A binder for this site has to cover exposed aliphatic and aromatic side chains while satisfying the glutamines, charged groups and free backbone that border them. The target is a tRNA methyltransferase from Bacillales, possibly a single domain of it. All structures and outcomes here are computed predictions, plausible but untested by experiment.

Target sequence: MKIFENIINHKVSTITTEELLKYAKQFQISINQTQAKQIANYLRGKQVNIFQDSERSKIIKEIAKIAGPDTAREVNKLFMQFTK

Starting binder sequence: SKKEILDAHRLIQSVKLVLKVLTYILEPGDWEDDDDVAEVFAFARRIIKKAIKAARKLSEKRDESLAILDAQEKTLNELYAIFEKLAAERRAN

Co-folded model of the target and the binder:
């Protein structure tokens, strides 16, 4: 599924605060506007492959710092849905 | 349970995302590997089946969830038919 992964990774690297809030609401992930801004700023321009375990773990750790470990765990669960 | 409802909801949202990605792939009609795209369709089908199973456990809202999933499966089938047509044209050229 390389084409799927490339599209998702590109969206992640270009995500806006507003888009991140929309997806969080859609998937019922607890993220407020301040947290979404910080996460989006961290993600933009990094060209991270979220489908690589080590690269994903760095993102999840940063989400845990910004939004707490419970939110990070739920986000990781959603990413894992797409890696299998 | 609350967990079961949330899990089913998130599966439906995951299908919606994958269908949006498939639409995005097919609009320009330009991809490198037919099997790579076919794997995305197979993945979407697997999530739909999982979501149907989860929705059936939630019998009180079963009809509503099944209607959404029926529409989503219909969309997937339509996109796959478009993909097969385009892939055949690419092989002929």
């Amino acid at each position: 599924m390389k084409i799927f992964e490339n599209i998702i990774n590109h969206k992640v690297s270009t995500i806006t605060t507003e888009e991140l809030l929309k997806y969080a609401k859609q998937f019922q992930i607890s993220i407020n506007q301040t947290q979404a801004k910080q996460i989006a700023n961290y993600l933009r321009g990094k060209q991270v492959n979220i489908f690589q375990d080590s690269e994903r773990s760095k993102i999840i750790k940063e989400i845990a710092k910004i939004a707490g470990p419970d939110t990070a765990r739920e986000v990781n669960k959603l990413f894992m849905q797409f890696t299998k | 349970s609350k967990k079961e409802i949330l899990d089913a909801h998130r599966l439906i949202q995951s299908v919606k995302l994958v269908l949006k990605v498939l639409t995005y792939i097919l609009e320009p009609g330009d991809w490198e590997d037919d099997d790579d795209v076919a794997e995305v369709f197979a993945f979407a089908r697997r999530i739909i089946k999982k979501a149907i199973k989860a929705a059936r456990k939630l019998s009180e809202k079963r009809d509503e969830s099944l209607a959404i999933l029926d529409a989503q499966e219909k969309t997937l089938n339509e996109l796959y038919a478009i993909f097969e047509k385009l892939a055949a044209e690419r092989r002929a050229n």

The binder meets the target with two helices. Helix 1 runs from a polar patch around target Gln26, Gln28 and Glu74 to a hydrophobic surface formed by Phe82, Phe4, Ile7 and Ile3. Helix 2 covers the target's N-terminus. Each step is compared with the template, the best design so far, which is initially the starting binder. Mutations always refer to the binder.

In step 1, the predicted outcome of Q13L+Y24F for engagement of the target is a large loss. In the template, binder Gln13 hydrogen-bonds to target Gln26, and binder Tyr24 rests against target Ile7. Both mutations remove polar groups from helix 1, but the variant cannot be placed reliably, so the cause remains open.

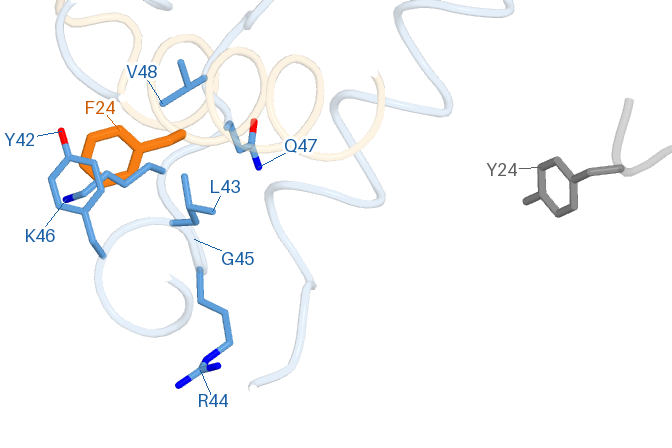
Y24F overlaid on the template's pose, with the old side chain gray, the new one orange and target residues Tyr42 to Val48 blue. Dashes in these pictures mark polar contacts in a single prediction; only those that persist from model to model count as bonds in the text.

In step 2, the E39F+R46E variant's predicted affinity sinks far below the template's. On helix 2, Glu39 loses the carboxylate that bonds to the backbone of target Met1, and position 46, which grazes target Lys84, reverses its charge. No dependable binding geometry emerges.

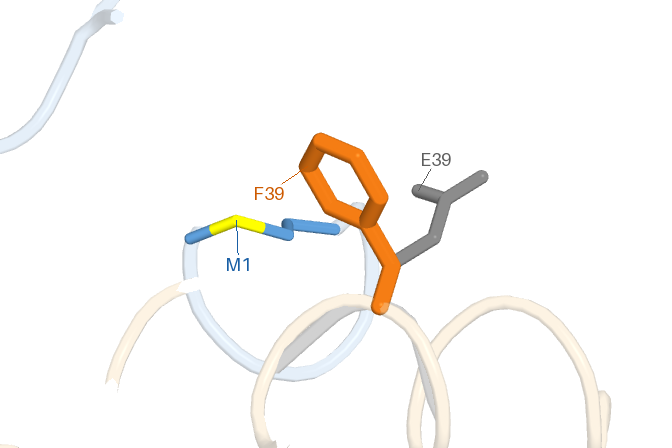
E39F overlaid on the template's pose, beside target Met1.

Owing to V21F+E39L in step 3, the modelled complex weakens sharply and has no settled arrangement. Binder Val21 fits against target Phe4 and Ile7, where a phenyl ring may be too large. Leucine at 39 also cannot keep the hydrogen bond to target Met1.

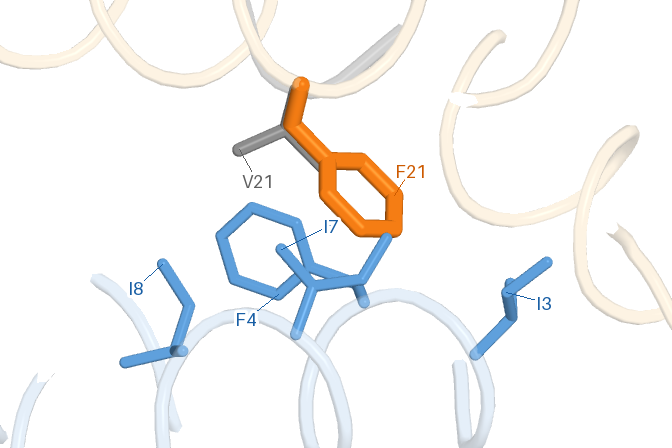
V21F overlaid on the template's pose, with target Ile3, Phe4, Ile7 and Ile8.

Taken as a pair, R10N+V40L in step 4 appears to disfavor binding strongly in the model. Binder Arg10 forms a salt bridge with target Glu74 and hydrogen-bonds to the backbone of Phe27 and Gln28, a role for which asparagine lacks the charge and reach. Leucine may also crowd target Met1 and Phe4, which binder Val40 contacts. The variant's placement is uncertain.

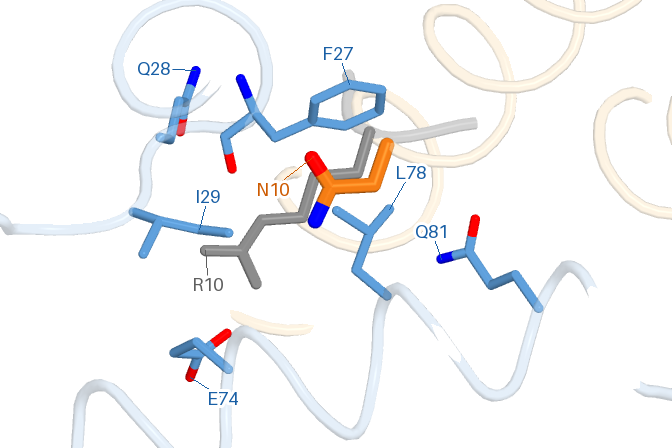
R10N with target Phe27, Gln28, Glu74 and Leu78.

In step 5, the computed outcome of V18F+E39M is a large loss of binding, with no trustworthy docking. Binder Val18 lies against target Phe4 and Phe82, which may leave no room for another ring. The simultaneous removal of the Glu39 carboxylate prevents a firm assignment.

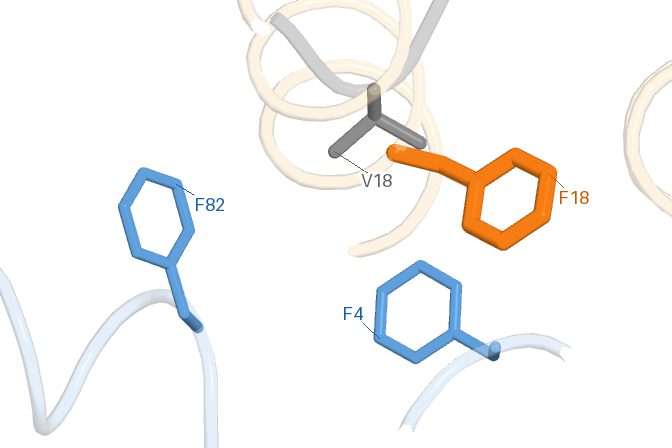
V18F with target Phe4 and Phe82.

In step 6, the D36F+I47L variant's affinity is expected to fall far below the template's. Binder Asp36 hydrogen-bonds to the backbone of target Met1, Lys2 and Ile3, apparently capping the start of a helix, which phenylalanine cannot do. Binder Ile47 only brushes target Gln81. The new contacts cannot be resolved.

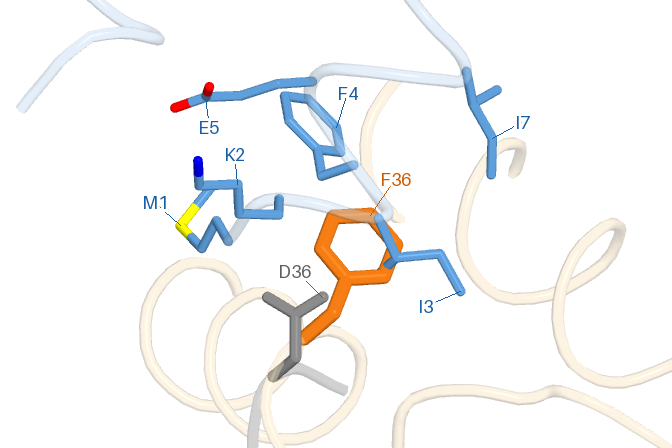
D36F overlaid on the template's pose, with target Met1, Lys2, Ile3 and Phe4.

Owing to L22I+I47L in step 7, the predicted complex strengthens, and both mutations enter the template. Their own contacts do not explain the gain: position 22 has no persistent target partner before or after, and position 47 still just grazes target Gln81. Binder Leu17 gains contact with target Phe27, perhaps through a small repacking of the helices. The tolerance of I47L here points to D36F as the likelier problem in step 6.

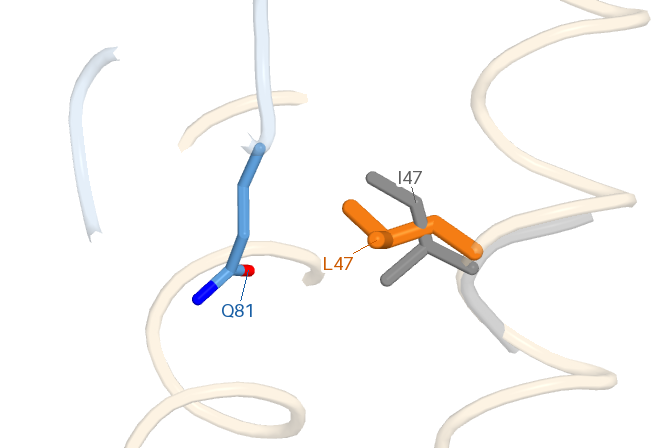
I47L beside target Gln81.

Taken together, I25W+V37L in step 8 appears strongly unfavorable for predicted binding. Binder Ile25 and Val37 converge on target Ile3 from different helices, and Ile25 also meets target Ile7. Enlarging both may overfill this junction, although the model offers no reliable complex to inspect.

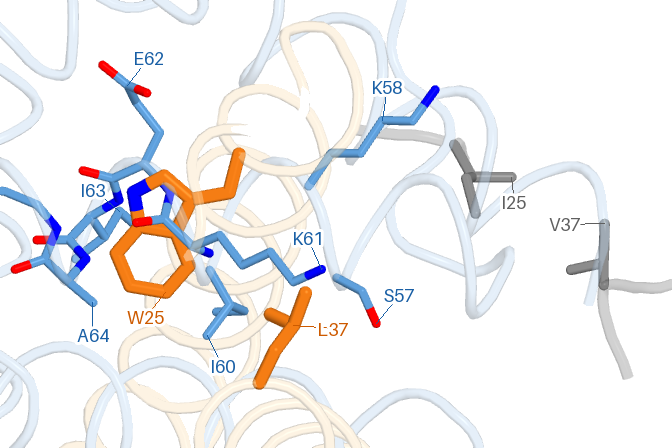
I25W+V37L overlaid on the template's pose, with target residues including Ser57, Lys58, Lys61 and Lys65.

In step 9, the predicted outcome of K3Y+L17D is a large loss, leaving the binder without a defined position. Binder Lys3 makes only glancing contact with target Lys77, whereas Leu17 lies against the target's Phe27 ring. Burying a carboxylate on that surface is a plausible cost.

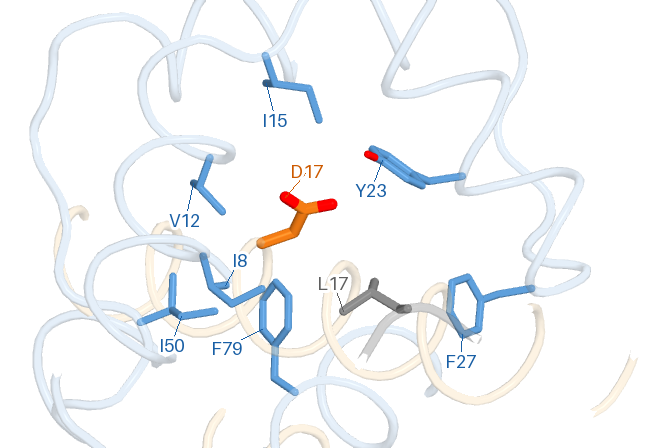
L17D overlaid on the template's pose, with target Ile8, Tyr23, Phe27 and Phe79.

In step 10, the Q13S+V18I variant's modelled affinity drops below the template's. Binder Ser13 still hydrogen-bonds to target Gln26, now through backbone atoms, and still meets Phe27. Binder Ile18 keeps target Phe4 but loses Phe82, and binder Leu17 parts from target Phe27. Thinner coverage of these rings may account for the decline.

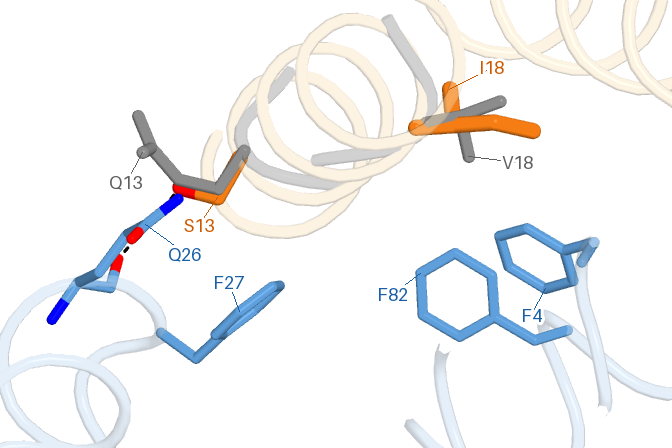
Q13S+V18I with target Phe4, Gln26, Phe27 and Phe82.

Owing to Q13G+F43M in step 11, the computed complex weakens greatly. Binder Gly13 retains only a backbone hydrogen bond to target Gln26, while binder His9 loses its bond to that residue and Arg10 leaves target Leu78. Helix 2 gains contacts, with Met43 reaching target Phe4, Leu47 reaching Phe82 and Glu39 pairing with Lys84. These apparently cannot offset the losses along helix 1, which glycine may also destabilize.

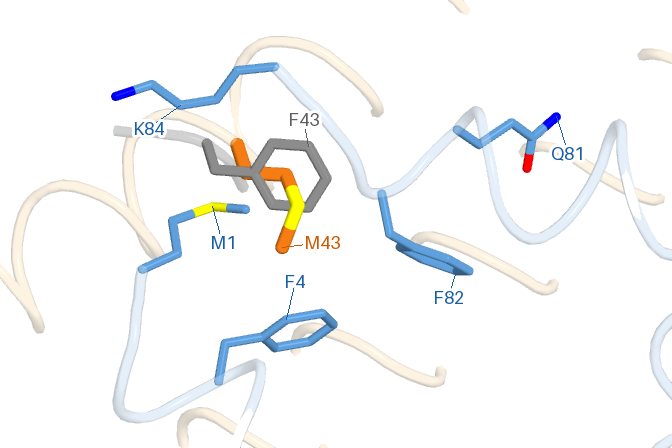
F43M with target Met1, Phe4, Phe82 and Lys84.

As a pair, Y24M+E39F in step 12 appears to disfavor binding in the model. Binder Met24 scarcely reaches target Ile7, and Phe39 trades the hydrogen bond to target Met1 for a faint contact. Binder Lys20 also approaches the like charge of target Lys22. Because E39F is compatible with a defined complex here, R46E may have contributed in step 2, though the templates differ.

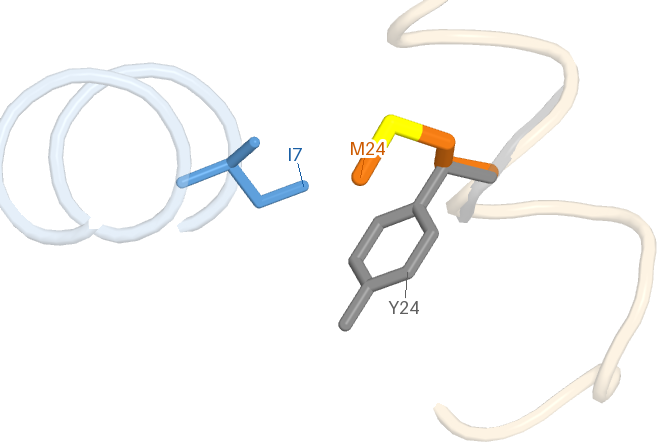
Y24M beside target Ile7.

In step 13, the predicted outcome of R10H+F43Y for engagement is a large loss. Binder His10 holds on to target Phe27 but gives up the Glu74 salt bridge, the Gln28 backbone bond and the Leu78 contact. Binder Leu17 also loses target Phe27. Tyr43 keeps the old ring's partners and adds a hydrogen bond to the backbone of target Gln81, so removal of the arginine is the likelier cause.

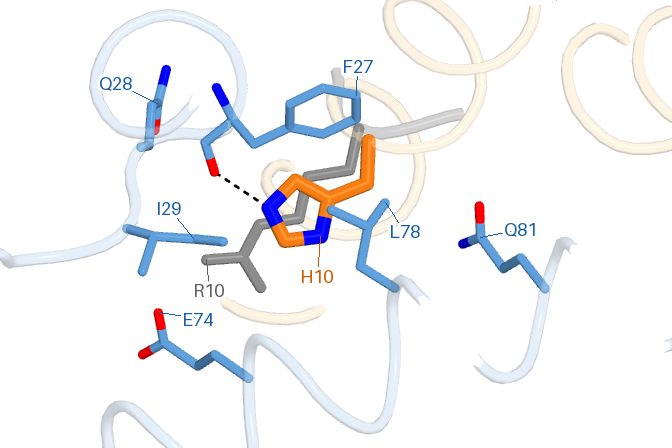
R10H with target Phe27, Gln28, Glu74 and Leu78.

In step 14, the L6M+F43M variant's computed affinity falls below the template's. Binder Met6 only skims target Gln28, against which leucine sat. Nearby, binder His9 loses its hydrogen bond to Gln28, and Arg10 no longer lies against target Phe27 and Leu78. As in step 11, Met43 adds target Phe4, but this seems insufficient when the polar patch loosens.

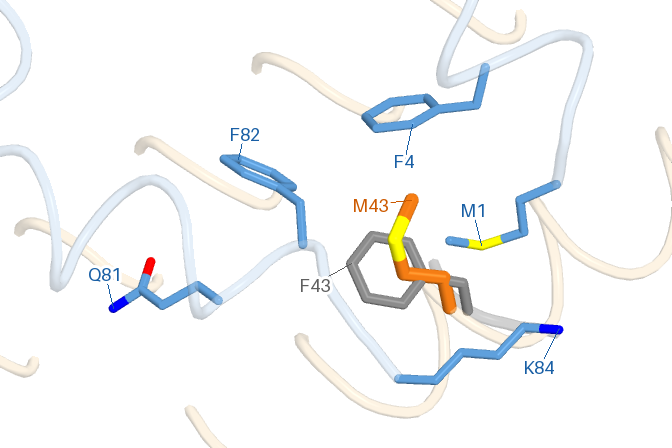
F43M among target Met1, Phe4, Gln81 and Phe82.

Owing to H9Y+I25W in step 15, the modelled complex weakens severely and its geometry becomes uncertain. Binder His9 hydrogen-bonds to target Gln28 and the Gln26 backbone, an arrangement that tyrosine is unlikely to reproduce. Tryptophan at 25, facing target Ile3 and Ile7, again accompanies a large loss, though neither step isolates it.

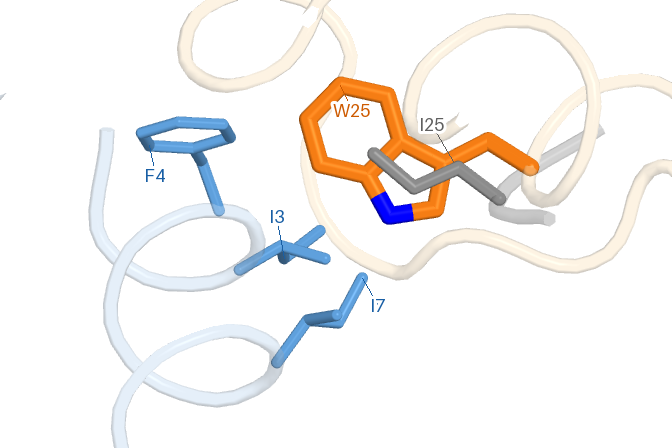
I25W with target Ile3, Phe4 and Ile7.

Taken together, Q13Y+L17M in step 16 appears to reduce predicted binding. Binder Met17 extends beyond target Phe27 to Tyr23 and Phe82. Binder Tyr13 stays against target Gln26 and Phe27 but lacks the hydrogen bond to Gln26, a loss that may outweigh the wider hydrophobic contact.

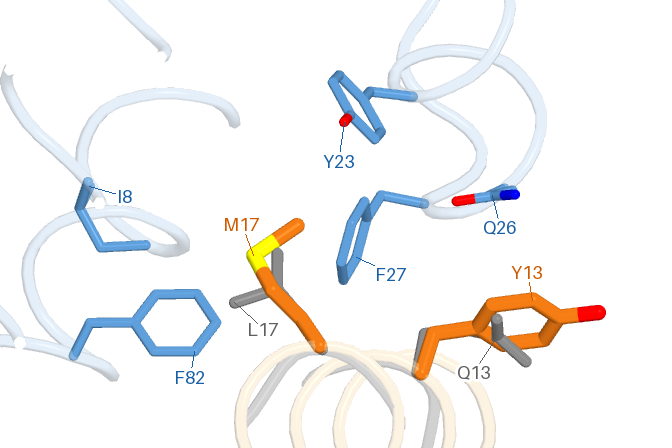
Q13Y+L17M with target Tyr23, Gln26, Phe27 and Phe82.

In step 17, the predicted outcome of L17F+S65N is a large improvement, and both mutations join the template. Where leucine met target Phe27, binder Phe17 spans target Ile8, Tyr23 and Phe82, a hydrophobic setting that plausibly suits an aromatic ring. Position 65, on helix 3, has no lasting target contact as either residue, but an indirect contribution remains possible.

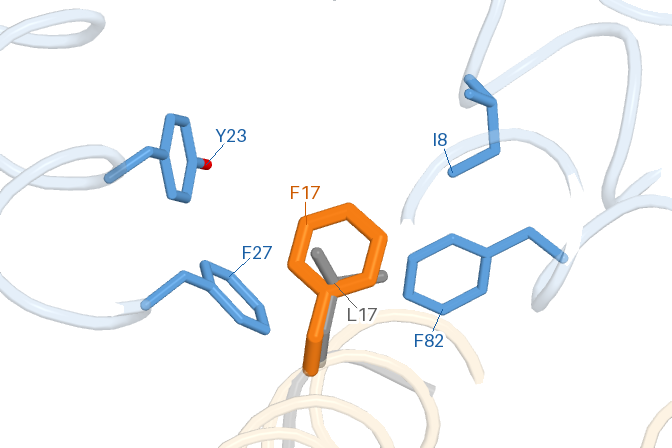
L17F with target Ile8, Tyr23, Phe27 and Phe82.

In step 18, the K16N+F17L variant's predicted affinity stays about level with that of the template, which is retained. Binder Leu17 keeps target Phe82 but loses Ile8 and Tyr23, Asn16 drops a marginal contact with target Gln26, and Leu47 separates from target Gln81. The contacts do not explain why this costs so little. Asn16 may compensate, or Asn65 may matter more than its location suggests, so Phe17 cannot take sole credit for step 17.

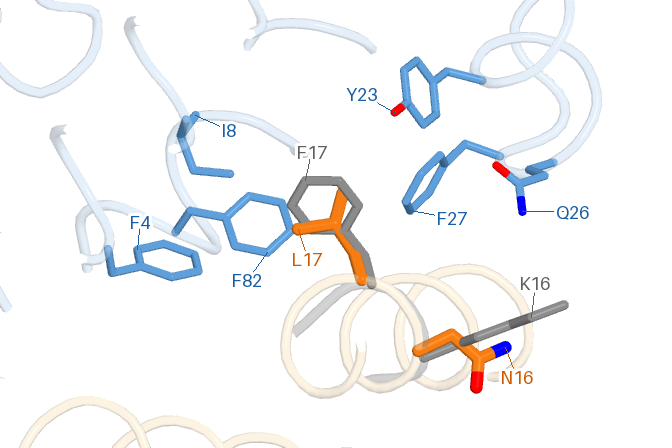
K16N+F17L with target Ile8, Tyr23, Gln26 and Phe82.

Owing to H9L+S14F in step 19, the computed complex weakens greatly. Binder Phe14 spreads across target Phe27, Leu78, Gln81 and Phe82, but sacrifices the template's hydrogen bond from Ser14 to Gln81. Binder Leu9 loses the histidine's bonds to target Gln26 and Gln28, and binder Arg10, Phe43 and Leu47 each shed some packing. Added hydrophobic contact again seems a poor exchange for polar bonds.

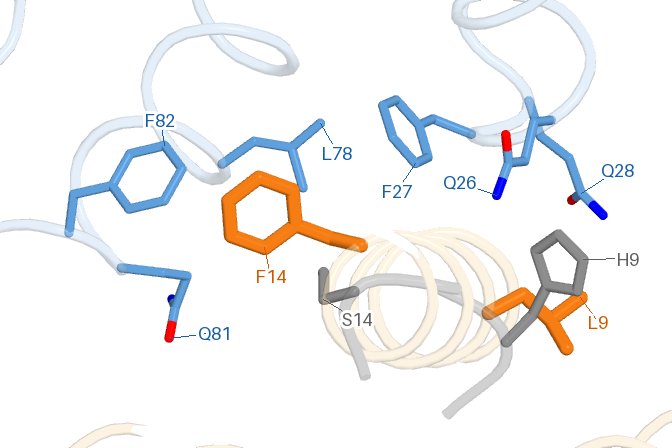
H9L+S14F with target Gln26, Phe27, Gln28, Leu78, Gln81 and Phe82.

The best design overall is the template from step 17, carrying L17F+L22I+I47L+S65N. It is predicted to bind far better than the starting binder, with a confidently modelled interface.

Final binder sequence: SKKEILDAHRLIQSVKFVLKVITYILEPGDWEDDDDVAEVFAFARRLIKKAIKAARKLSEKRDENLAILDAQEKTLNELYAIFEKLAAERRAN

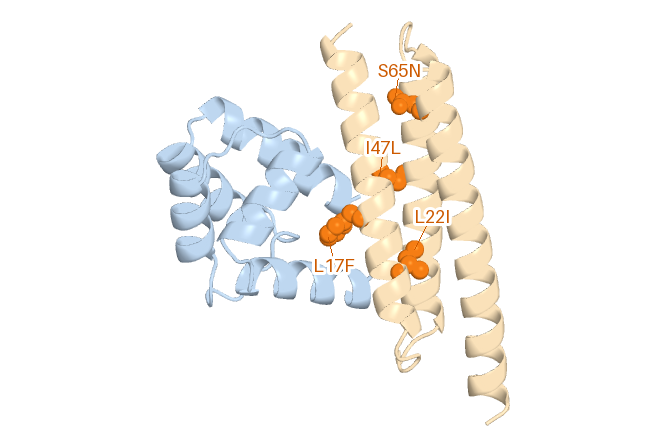
The final complex, with the target pale blue, the binder pale orange and the side chains changed by L17F+L22I+I47L+S65N as orange spheres.

The predictions favor a binder with polar anchors on either side of a closely fitted hydrophobic center. On helix 1, position 10 calls for a long, positive arginine that reaches both target Glu74 and the Phe27 and Gln28 backbone. Binder His9, Gln13 and Ser14 supply hydrogen bonds to the target's Gln26, Gln28 and Gln81, with binder Leu6 alongside. On helix 2, the carboxylates of Asp36 and Glu39 engage the target's N-terminal backbone.

Between these anchors, the models favor compact aliphatic residues at binder positions 18, 21, 25 and 40 over target Ile3, Phe4, Ile7 and Phe82, flanked by the binder's Tyr24 and Phe43 rings. Position 17 suits a hydrophobic side chain, with phenylalanine or leucine both viable. Binder Ile22, Leu47 and Asn65 accompany the gains despite little or no target contact, so peripheral positions deserve attention. Since every step pairs mutations, the cautions are inferences: avoid enlarging the central aliphatic residues, placing a charge at 17 or glycine at 13, shortening Arg10, or trading hydrogen-bonding side chains for hydrophobic bulk.